# Mutating a nanobody against an actinomycete lipoprotein

The target is a periplasmic or secreted lipoprotein from Actinomycetes, or possibly one domain of it.

Target sequence: MTGEFPSLEARQLLRVLGRLGYRVTRQDGSSHRWLEADGRPRLRLAFHDRVTVGPGLVRQILVKQVGLTVEEALEVIHGD

Starting nanobody, numbered sequentially along the chain: QLQLVESGGGLVQPGGSLRLSCEASGFTVSSYATAWYRQAPGKQRELVAFIQGNGYTNYADSVKGRFTISRDNAKNTVYLQMNSLRPEDTAIYYCAKLRYGYPFSGNNYWGKGTPVTVSS

A model of the two together, with the target as the first chain:
């Protein structure tokens, strides 16, 4: 039913989260970021900008943490 | 092609109740966020309530405690139960599919609307 999640570079994932209204509000060190969006859960992400984020972690962030359905997550990844 | 067809509007006395329906096609209400908006004459369209794809609901302060959004996944339909209606609730009510699961994300897809009049 649902499509397979892609890998995303960290910067691509941050752009996807930006489409959802997330902004980085705090950065602890070189890798830990806190992101906030009105009406959505606060996120803590622990990866460097150059990392490729695998499909499982992309799904976990968008579906489990943000609370999107798989279909909504795929919609925002593709930017439609 | 996405379609949203609203129904159930009408004339009702203050304190009365109505249930609006929004039958969706081209997407599933169990997988995407759907919202009710309303637009009174001379005013901007405003968010009333939304139900996220994961089932969480949210309400404008002006309708909390009086209105309930719900859905029937088998019928691919979203409802707005409106109780304790006031003349200020008079508006055309629109169903919308929310882009990116959130009302601030921009271009929604809109139904044609169903008029509600609350009047003695």
């Amino acid at each position: 039913m649902t499509g397979e999640f892609p890998s995303l570079e960290a910067r691509q994932l941050l752009r996807v989260l930006g489409r959802l209204g997330y902004r980085v509000t705090r950065q602890d060190g070189s890798s830990h970021r806190w992101l906030e969006a009105d009406g959505r859960p606060r996120l803590r992400l622990a990866f460097h900008d150059r990392v490729t984020v695998g499909p499982g972690l992309v799904r976990q962030i968008l579906v489990k943490q943000v609370g999107l359905t798989v279909e909504e997550a795929l919609e925002v990844i593709h930017g439609d | 092609q996405l379609q949203l067809v609203e129904s159930g509007g009408g004339l009702v006395q203050p304190g009365g109740s109505l249930r609006l329906s929004c039958e969706a096609s081209g997407f599933t209400v169990s997988s995407y966020a759907t919202a009710w908006y309303r637009q009174a004459p001379g005013k901007q369209r405003e968010l009333v309530a939304f139900i996220q794809g994961n089932g969480y609901t949210n309400y404008a302060d002006s309708v909390k405690g009086r209105f309930t959004i719900s859905r029937d996944n088998a019928k691919n339909t979203v409802y707005l139960q409106m109780n304790s209606l006031r003349p200020e609730d008079t508006a055309i009510y629109y169903c919308a599919k929310l882009r990116y699961g959130y009302p601030f994300s921009g271009n929604n897809y809109w139904g044609k609307g169903t008029p509600v009049t609350v009047s003695s």

All structures and outcomes here are computed predictions, and none has been tested experimentally.

## Trial 1: G53V

G53V, in the binder's CDR2, is predicted to impair binding severely. The glycine only grazes target T69 and E72, and with valine the nanobody can no longer be placed reliably on the target. A side chain that branches so near the backbone may not fit here. The starting design remains the current lead.

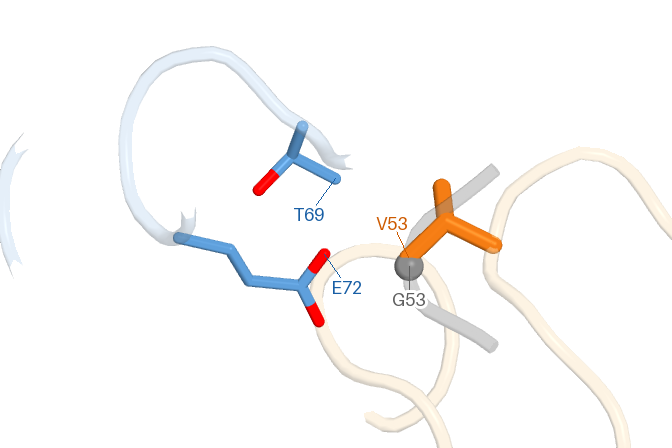
G53V with target T69 and E72, showing the old residue in gray, the new side chain in orange and the target's residues in blue. Here and below, any dashes link polar atoms that lie close in one sampled model; only those that persist from model to model count as bonds in the text.

## Trial 2: S30N

The CDR1 mutation S30N is predicted to be harmless, but brings no gain and is not kept. Serine just brushes target T69, and asparagine finds no lasting partner, which suggests a peripheral position. Elsewhere, binder Y100 meets target L20 and binder S105 hydrogen-bonds to target R40, to no evident benefit.

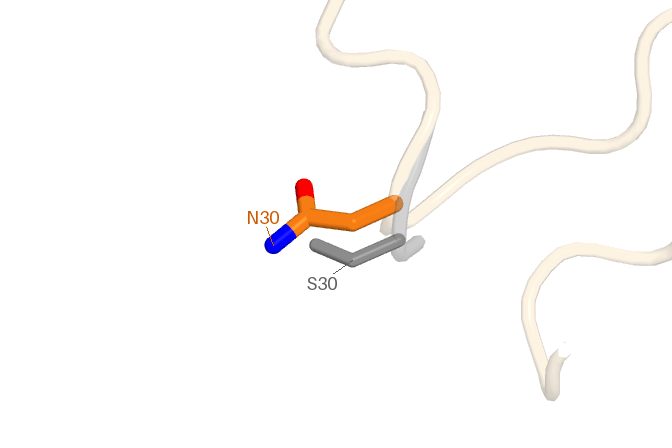
S30N, with no target residue near enough to be drawn.

## Trial 3: Y102H

Y102H, in CDR3, leaves predicted binding about the same. Tyrosine rests against target R40. The smaller histidine ring does too, while also touching target G39 and hydrogen-bonding to its backbone. Other additions include a salt bridge from binder R99 to target D80. Extra contacts need not make a better design, and the current lead stands.

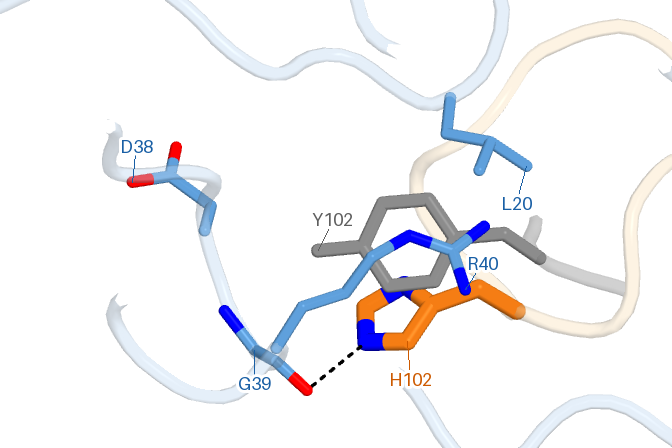
Y102H with target L20, D38, G39 and R40.

## Trial 4: F104P

F104P, further along CDR3, is computed to be neutral and is set aside. Neither residue holds a steady contact with the target. Binder P103 gains contacts with target D38 and R40, while binder Y102 comes off R40, so the rigid proline may rearrange the loop in a roughly even trade.

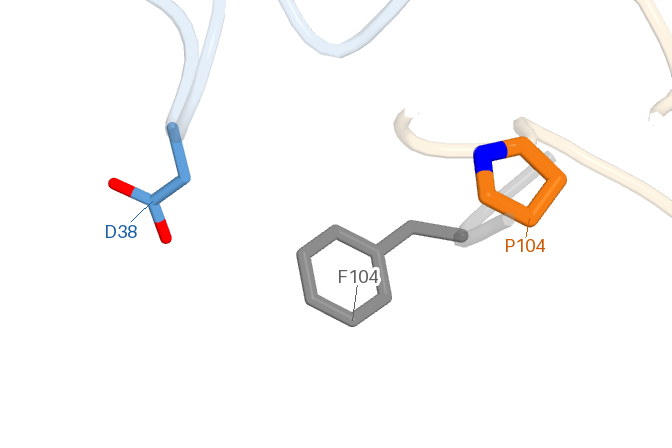
F104P with target D38.

## Trial 5: Y102N

With Y102N in CDR3, the nanobody is a better predicted binder and becomes the current lead. Where tyrosine lay against target R40, asparagine hydrogen-bonds to the backbone of target R19 and sits against L20. Binder G101 now bonds to R40 through its own backbone, and in CDR2, Q52 bonds to the backbone of target G39 while N54 settles against target G67.

Both tyrosine and histidine lean on R40, so the benefit may come from moving position 102 over to R19 and L20, leaving R40 available to the loop's backbone.

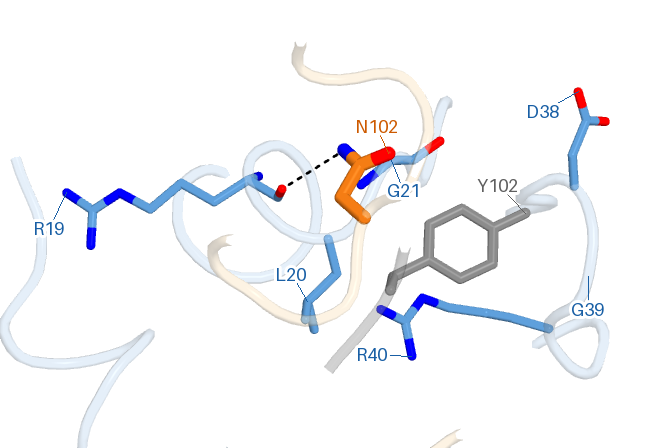
Y102N among target R19, L20, G21, D38, G39 and R40.

## Trial 6: Q52K and N102Y

Q52K in CDR2 and the reversion N102Y in CDR3 are together computed to be unfavorable, and neither is kept. Lysine loses the glutamine's hydrogen bond to the backbone of target G39. Tyrosine leaves target R19 and L20 for G39 and R40, and binder N54 loses hold of target G67. Undoing the previous gain could explain the decline, so the lysine's own effect is unknown.

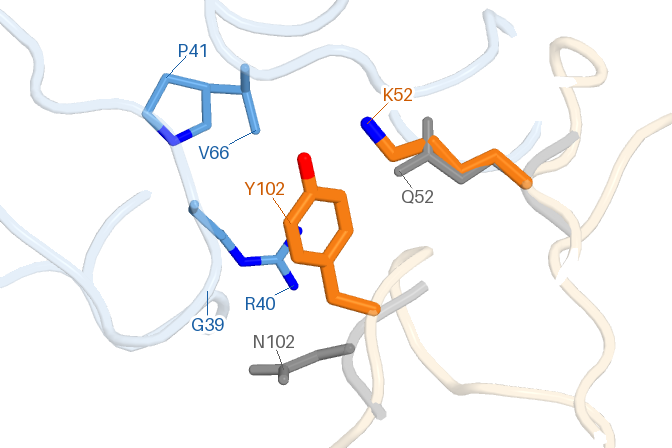
Q52K and N102Y with target G39, R40, P41 and V66, the old binder superimposed on the new pose.

## Trial 7: K97H and F104I

The CDR3 pair K97H and F104I gives a poorer predicted binder and is dropped. Binder K97's salt bridge to target E75 disappears, as does the contact that binder F104 makes with target D38 in the current lead. Histidine is shorter than lysine and mostly uncharged, making it a poor substitute opposite a glutamate, but either mutation could contribute.

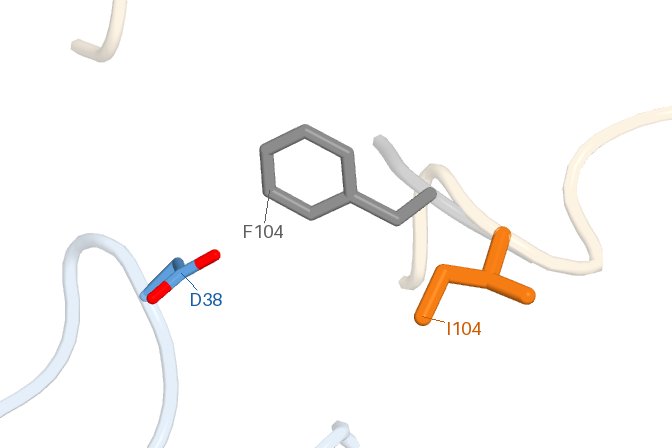
F104I with target D38.

## Trial 8: G53H

G53H, in CDR2, is predicted to be harmful. In the current lead, the glycine's backbone hydrogen-bonds to target E72, whereas histidine only skims target G67. Binder Y56 gains contact with target G39, but CDR1 loses its contacts with target T69 and E71. The ring seems to push the neighboring loop off its site. Glycine is retained.

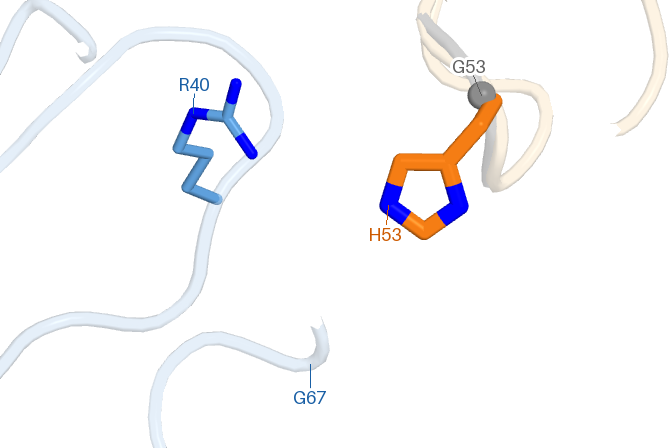
G53H with target R40 and G67, the old binder superimposed on the new pose.

## Trial 9: F50I

Predicted binding hardly changes with F50I in CDR2, so the current lead stays. Phenylalanine lies just within reach of target G39, and isoleucine makes no stable contact. G39 loses its hydrogen bond with binder Q52 but gains contact with binder N58. The phenyl ring appears to contribute little.

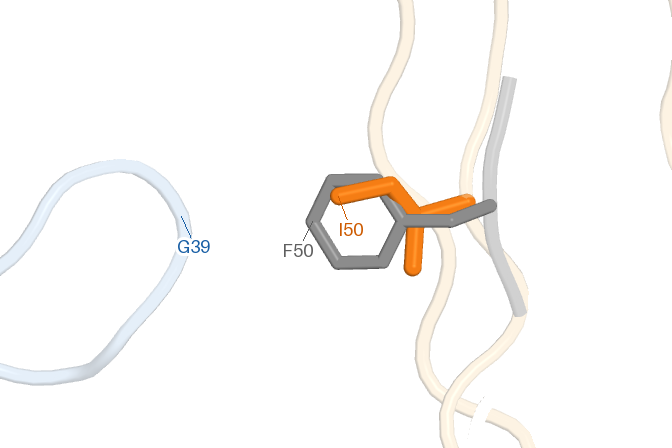
F50I with target G39.

## Trial 10: F104Y

F104Y, in CDR3, is expected to bind about as well as the current lead and is not adopted. Both rings lie against target D38, and the added hydroxyl forms no new hydrogen bond, which probably explains the tie.

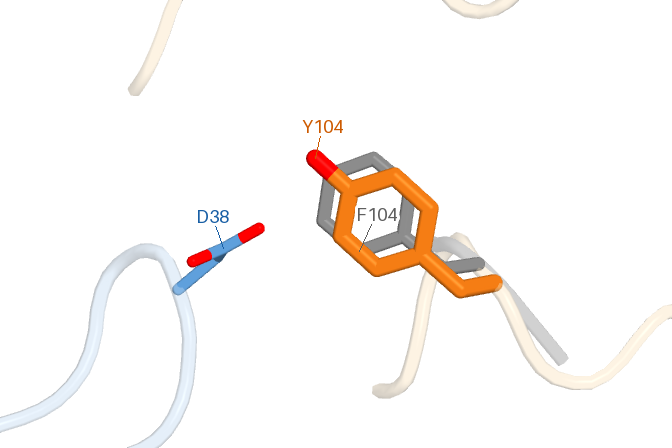
F104Y with target D38.

## Trial 11: G101Y

A nanobody carrying G101Y in CDR3 is expected to be a far weaker binder. The glycine's backbone hydrogen-bonds to target R40, but with tyrosine no dependable complex emerges. Glycine allows close approach and backbone angles that other residues disfavor, and the loop may need either property. G101 stays.

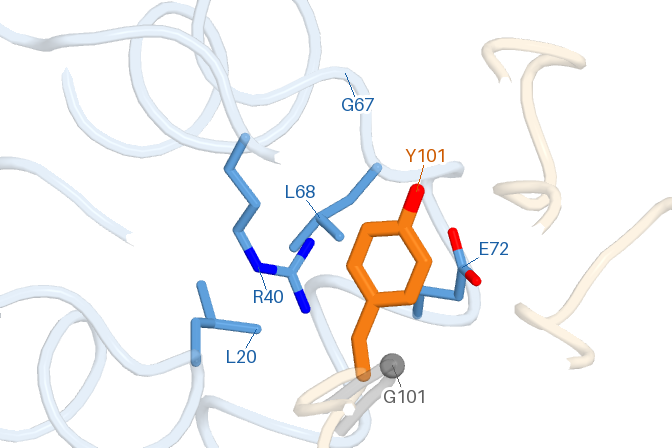
G101Y with target L20, R40, G67, L68 and E72.

## Trial 12: S31G and N102R

Combining S31G in CDR1 with N102R in CDR3 is computed to be neutral, and the pair is not carried forward. Glycine keeps the backbone hydrogen bond to target T69, which needs no side chain, but loses serine's contact with target E71. Arginine, like asparagine, bonds to the backbone of target R19 and touches L20. Preserving these contacts may be why the design tolerates other losses, including the bond from binder G101 to target R40.

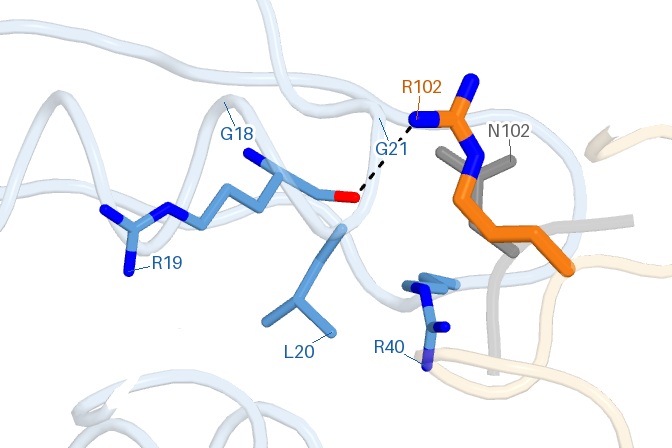
N102R with target G18, R19, L20, G21 and R40.

## Trial 13: Y32K and F50H

Y32K in CDR1 and F50H in CDR2 are jointly predicted to improve binding, and both join N102 in the current lead. Tyrosine lay across target E71, E72 and E75, and lysine instead forms a salt bridge with E71. Histidine, replacing a largely idle phenylalanine, presses against target D38 and hydrogen-bonds to its backbone. Among other shifts, binder Q52 moves from target G39 to R40, and binder A33 loses its bond to target E72.

A positive charge suits a cluster of glutamates, and a polar ring suits exposed backbone. Either could account for the gain, since neither mutation is tested alone.

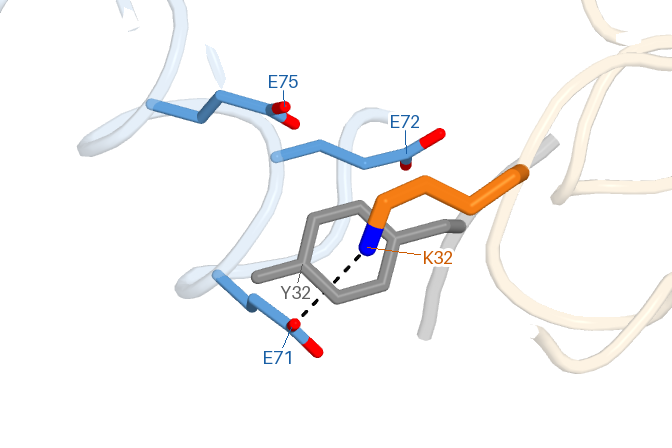
Y32K with target E71, E72 and E75.

## Trial 14: G53S

G53S, in CDR2, is predicted to be helpful and enters the current lead. By now the glycine makes only glancing contact with target E72, and serine forms a hydrogen bond to it. Binder N54 loses its bond to target G67, and binder Y100 comes off target E75. Serine is plausibly small enough to fit where valine and histidine do not, while offering a hydroxyl to the glutamate.

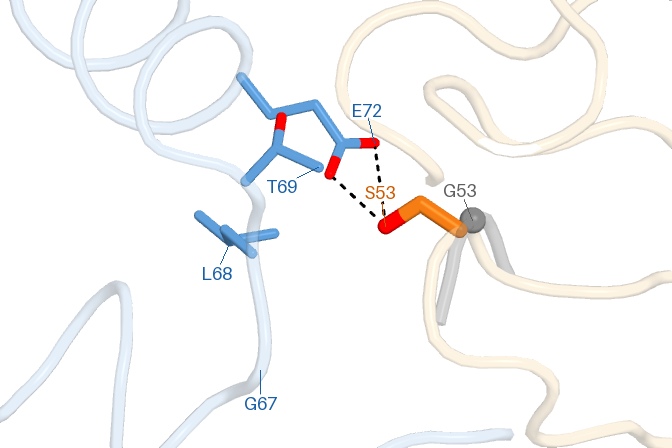
G53S with target G67, L68, T69 and E72.

## Trial 15: S53N

S53N, at the same CDR2 position, yields a much poorer predicted binder. Asparagine still hydrogen-bonds to target E72 and also presses against it, while binder Y56 gains contacts with target G39 and R40. However, the salt bridge from binder K32 to target E71 breaks. As with histidine here, a larger side chain seems to disturb CDR1, so serine is kept.

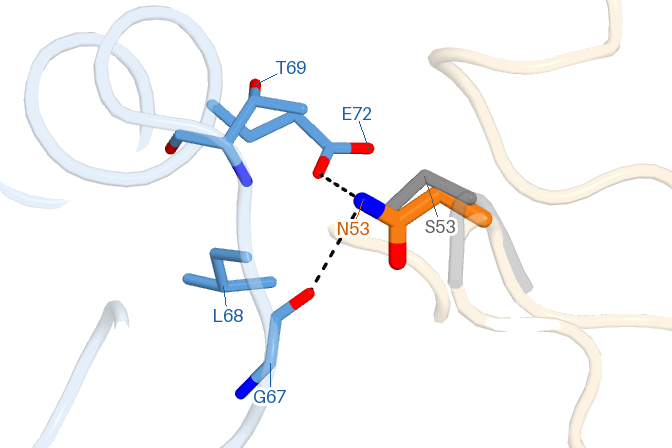
S53N with target G67, L68, T69 and E72.

## Trial 16: Y100F

Y100F, in CDR3, is predicted to make little difference. Removing the hydroxyl costs the hydrogen bonds to the backbone of target G79 and D80. The ring still nestles against target R19, V76 and G79, now touching D80 too, and its backbone still bonds to target R40. Ring and backbone therefore seem to matter more than the hydroxyl. The current lead keeps tyrosine.

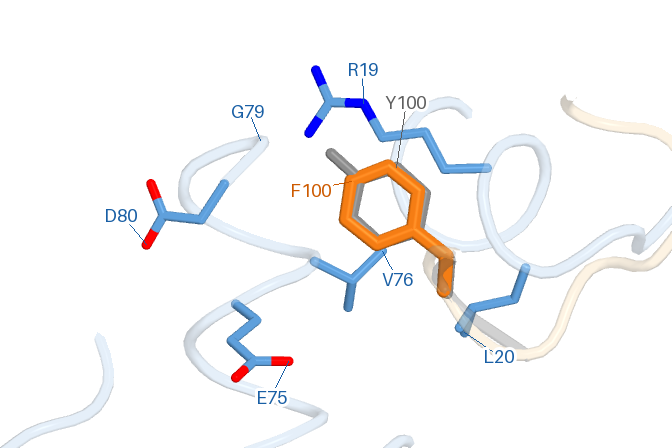
Y100F with target R19, L20, E75, V76, G79 and D80.

## Trial 17: N58Y and G101F

Pairing N58Y in CDR2 with G101F in CDR3 is computed to be highly unfavorable, and both are discarded. Beforehand, binder N58 touches target D38 and binder G101 bonds to target R40. Afterward, the binding arrangement is too uncertain to assign contacts. The resemblance to G101Y makes the ring at 101 the likelier cause, though N58Y cannot be cleared.

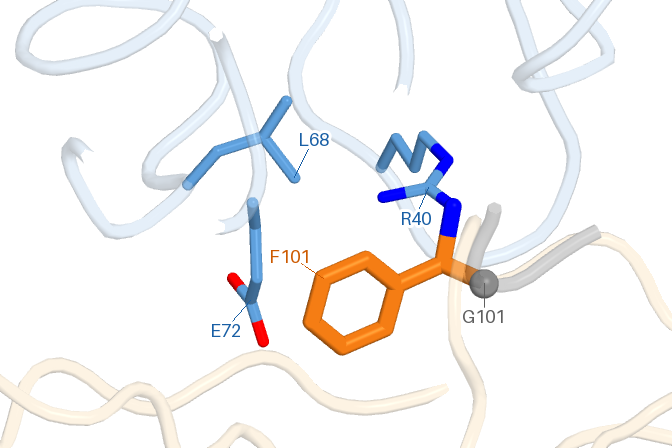
G101F with target R40, L68 and E72.

## Trial 18: Q52T

The CDR2 mutation Q52T is predicted to impair binding greatly and is not kept. Glutamine lies along target R40 and hydrogen-bonds to it, whereas threonine makes only faint contact with target G39. A new contact between binder N54 and target G67 does not compensate. Threonine is also polar, but is probably too short to reach the arginine.

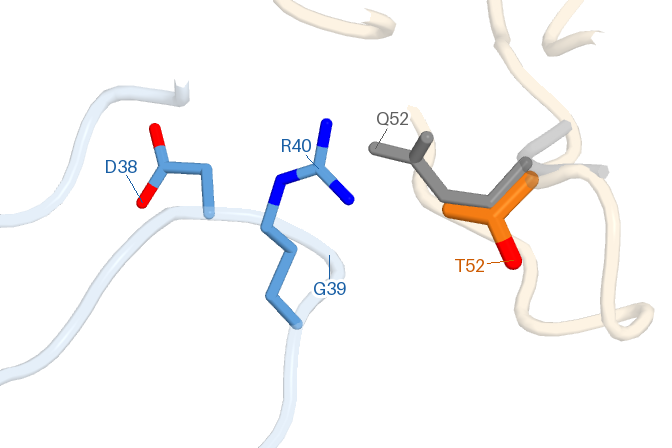
Q52T with target D38, G39 and R40.

## The final design

The best design is the one from trial 14, carrying Y32K, F50H, G53S and Y102N. It is a far better predicted binder than the starting nanobody, and its interface is modelled with confidence.

Final sequence: QLQLVESGGGLVQPGGSLRLSCEASGFTVSSKATAWYRQAPGKQRELVAHIQSNGYTNYADSVKGRFTISRDNAKNTVYLQMNSLRPEDTAIYYCAKLRYGNPFSGNNYWGKGTPVTVSS

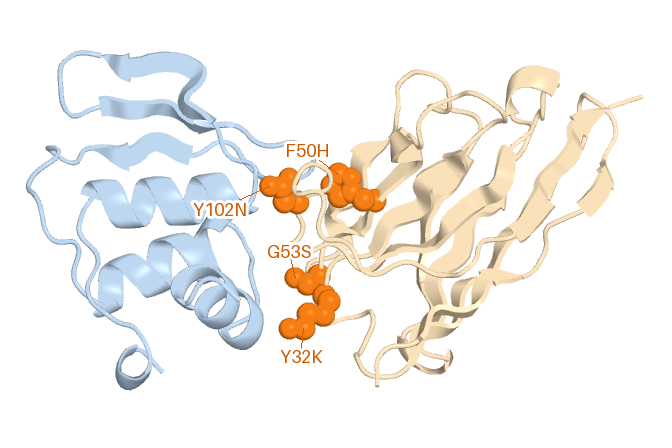
The whole final complex, with the target in pale blue, the binder in pale orange and the side chains that differ from the start as orange spheres.

## What this target wants from a binder

Along the target's acidic helix, the predictions favor a small hydrogen-bond donor at binder position 53, where serine engages target E72. The best design also places a positive charge at 32, where lysine forms salt bridges with target E71 and E75, although its predicted benefit is seen only together with H50.

At the target's loop from D38 to P41, the predictions favor polar CDR2 side chains with enough reach, particularly glutamine at 52 opposite target R40. Binder H50 and N58, joined by F104 from CDR3, lie against target D38, and binder Y56 covers target P41.

In CDR3, the favored arrangement has an aromatic ring at 100, either tyrosine or phenylalanine, against target R19, V76 and G79. Next come glycine at 101, bonding to target R40, and a residue at 102 that reaches the backbone of target R19 and touches L20. Asparagine does this, as does arginine when tried with S31G. Binder R99 adds a hydrogen bond to the backbone of target G79.

The predictions argue against valine, histidine or asparagine at binder position 53, aromatic rings at 101 and threonine at 52, as well as the pairs Q52K with N102Y and K97H with F104I. The single mutations tried at 30 and 104 change little, whereas most of the largest predicted losses follow added bulk at 53 or 101, where the binder appears to have little room.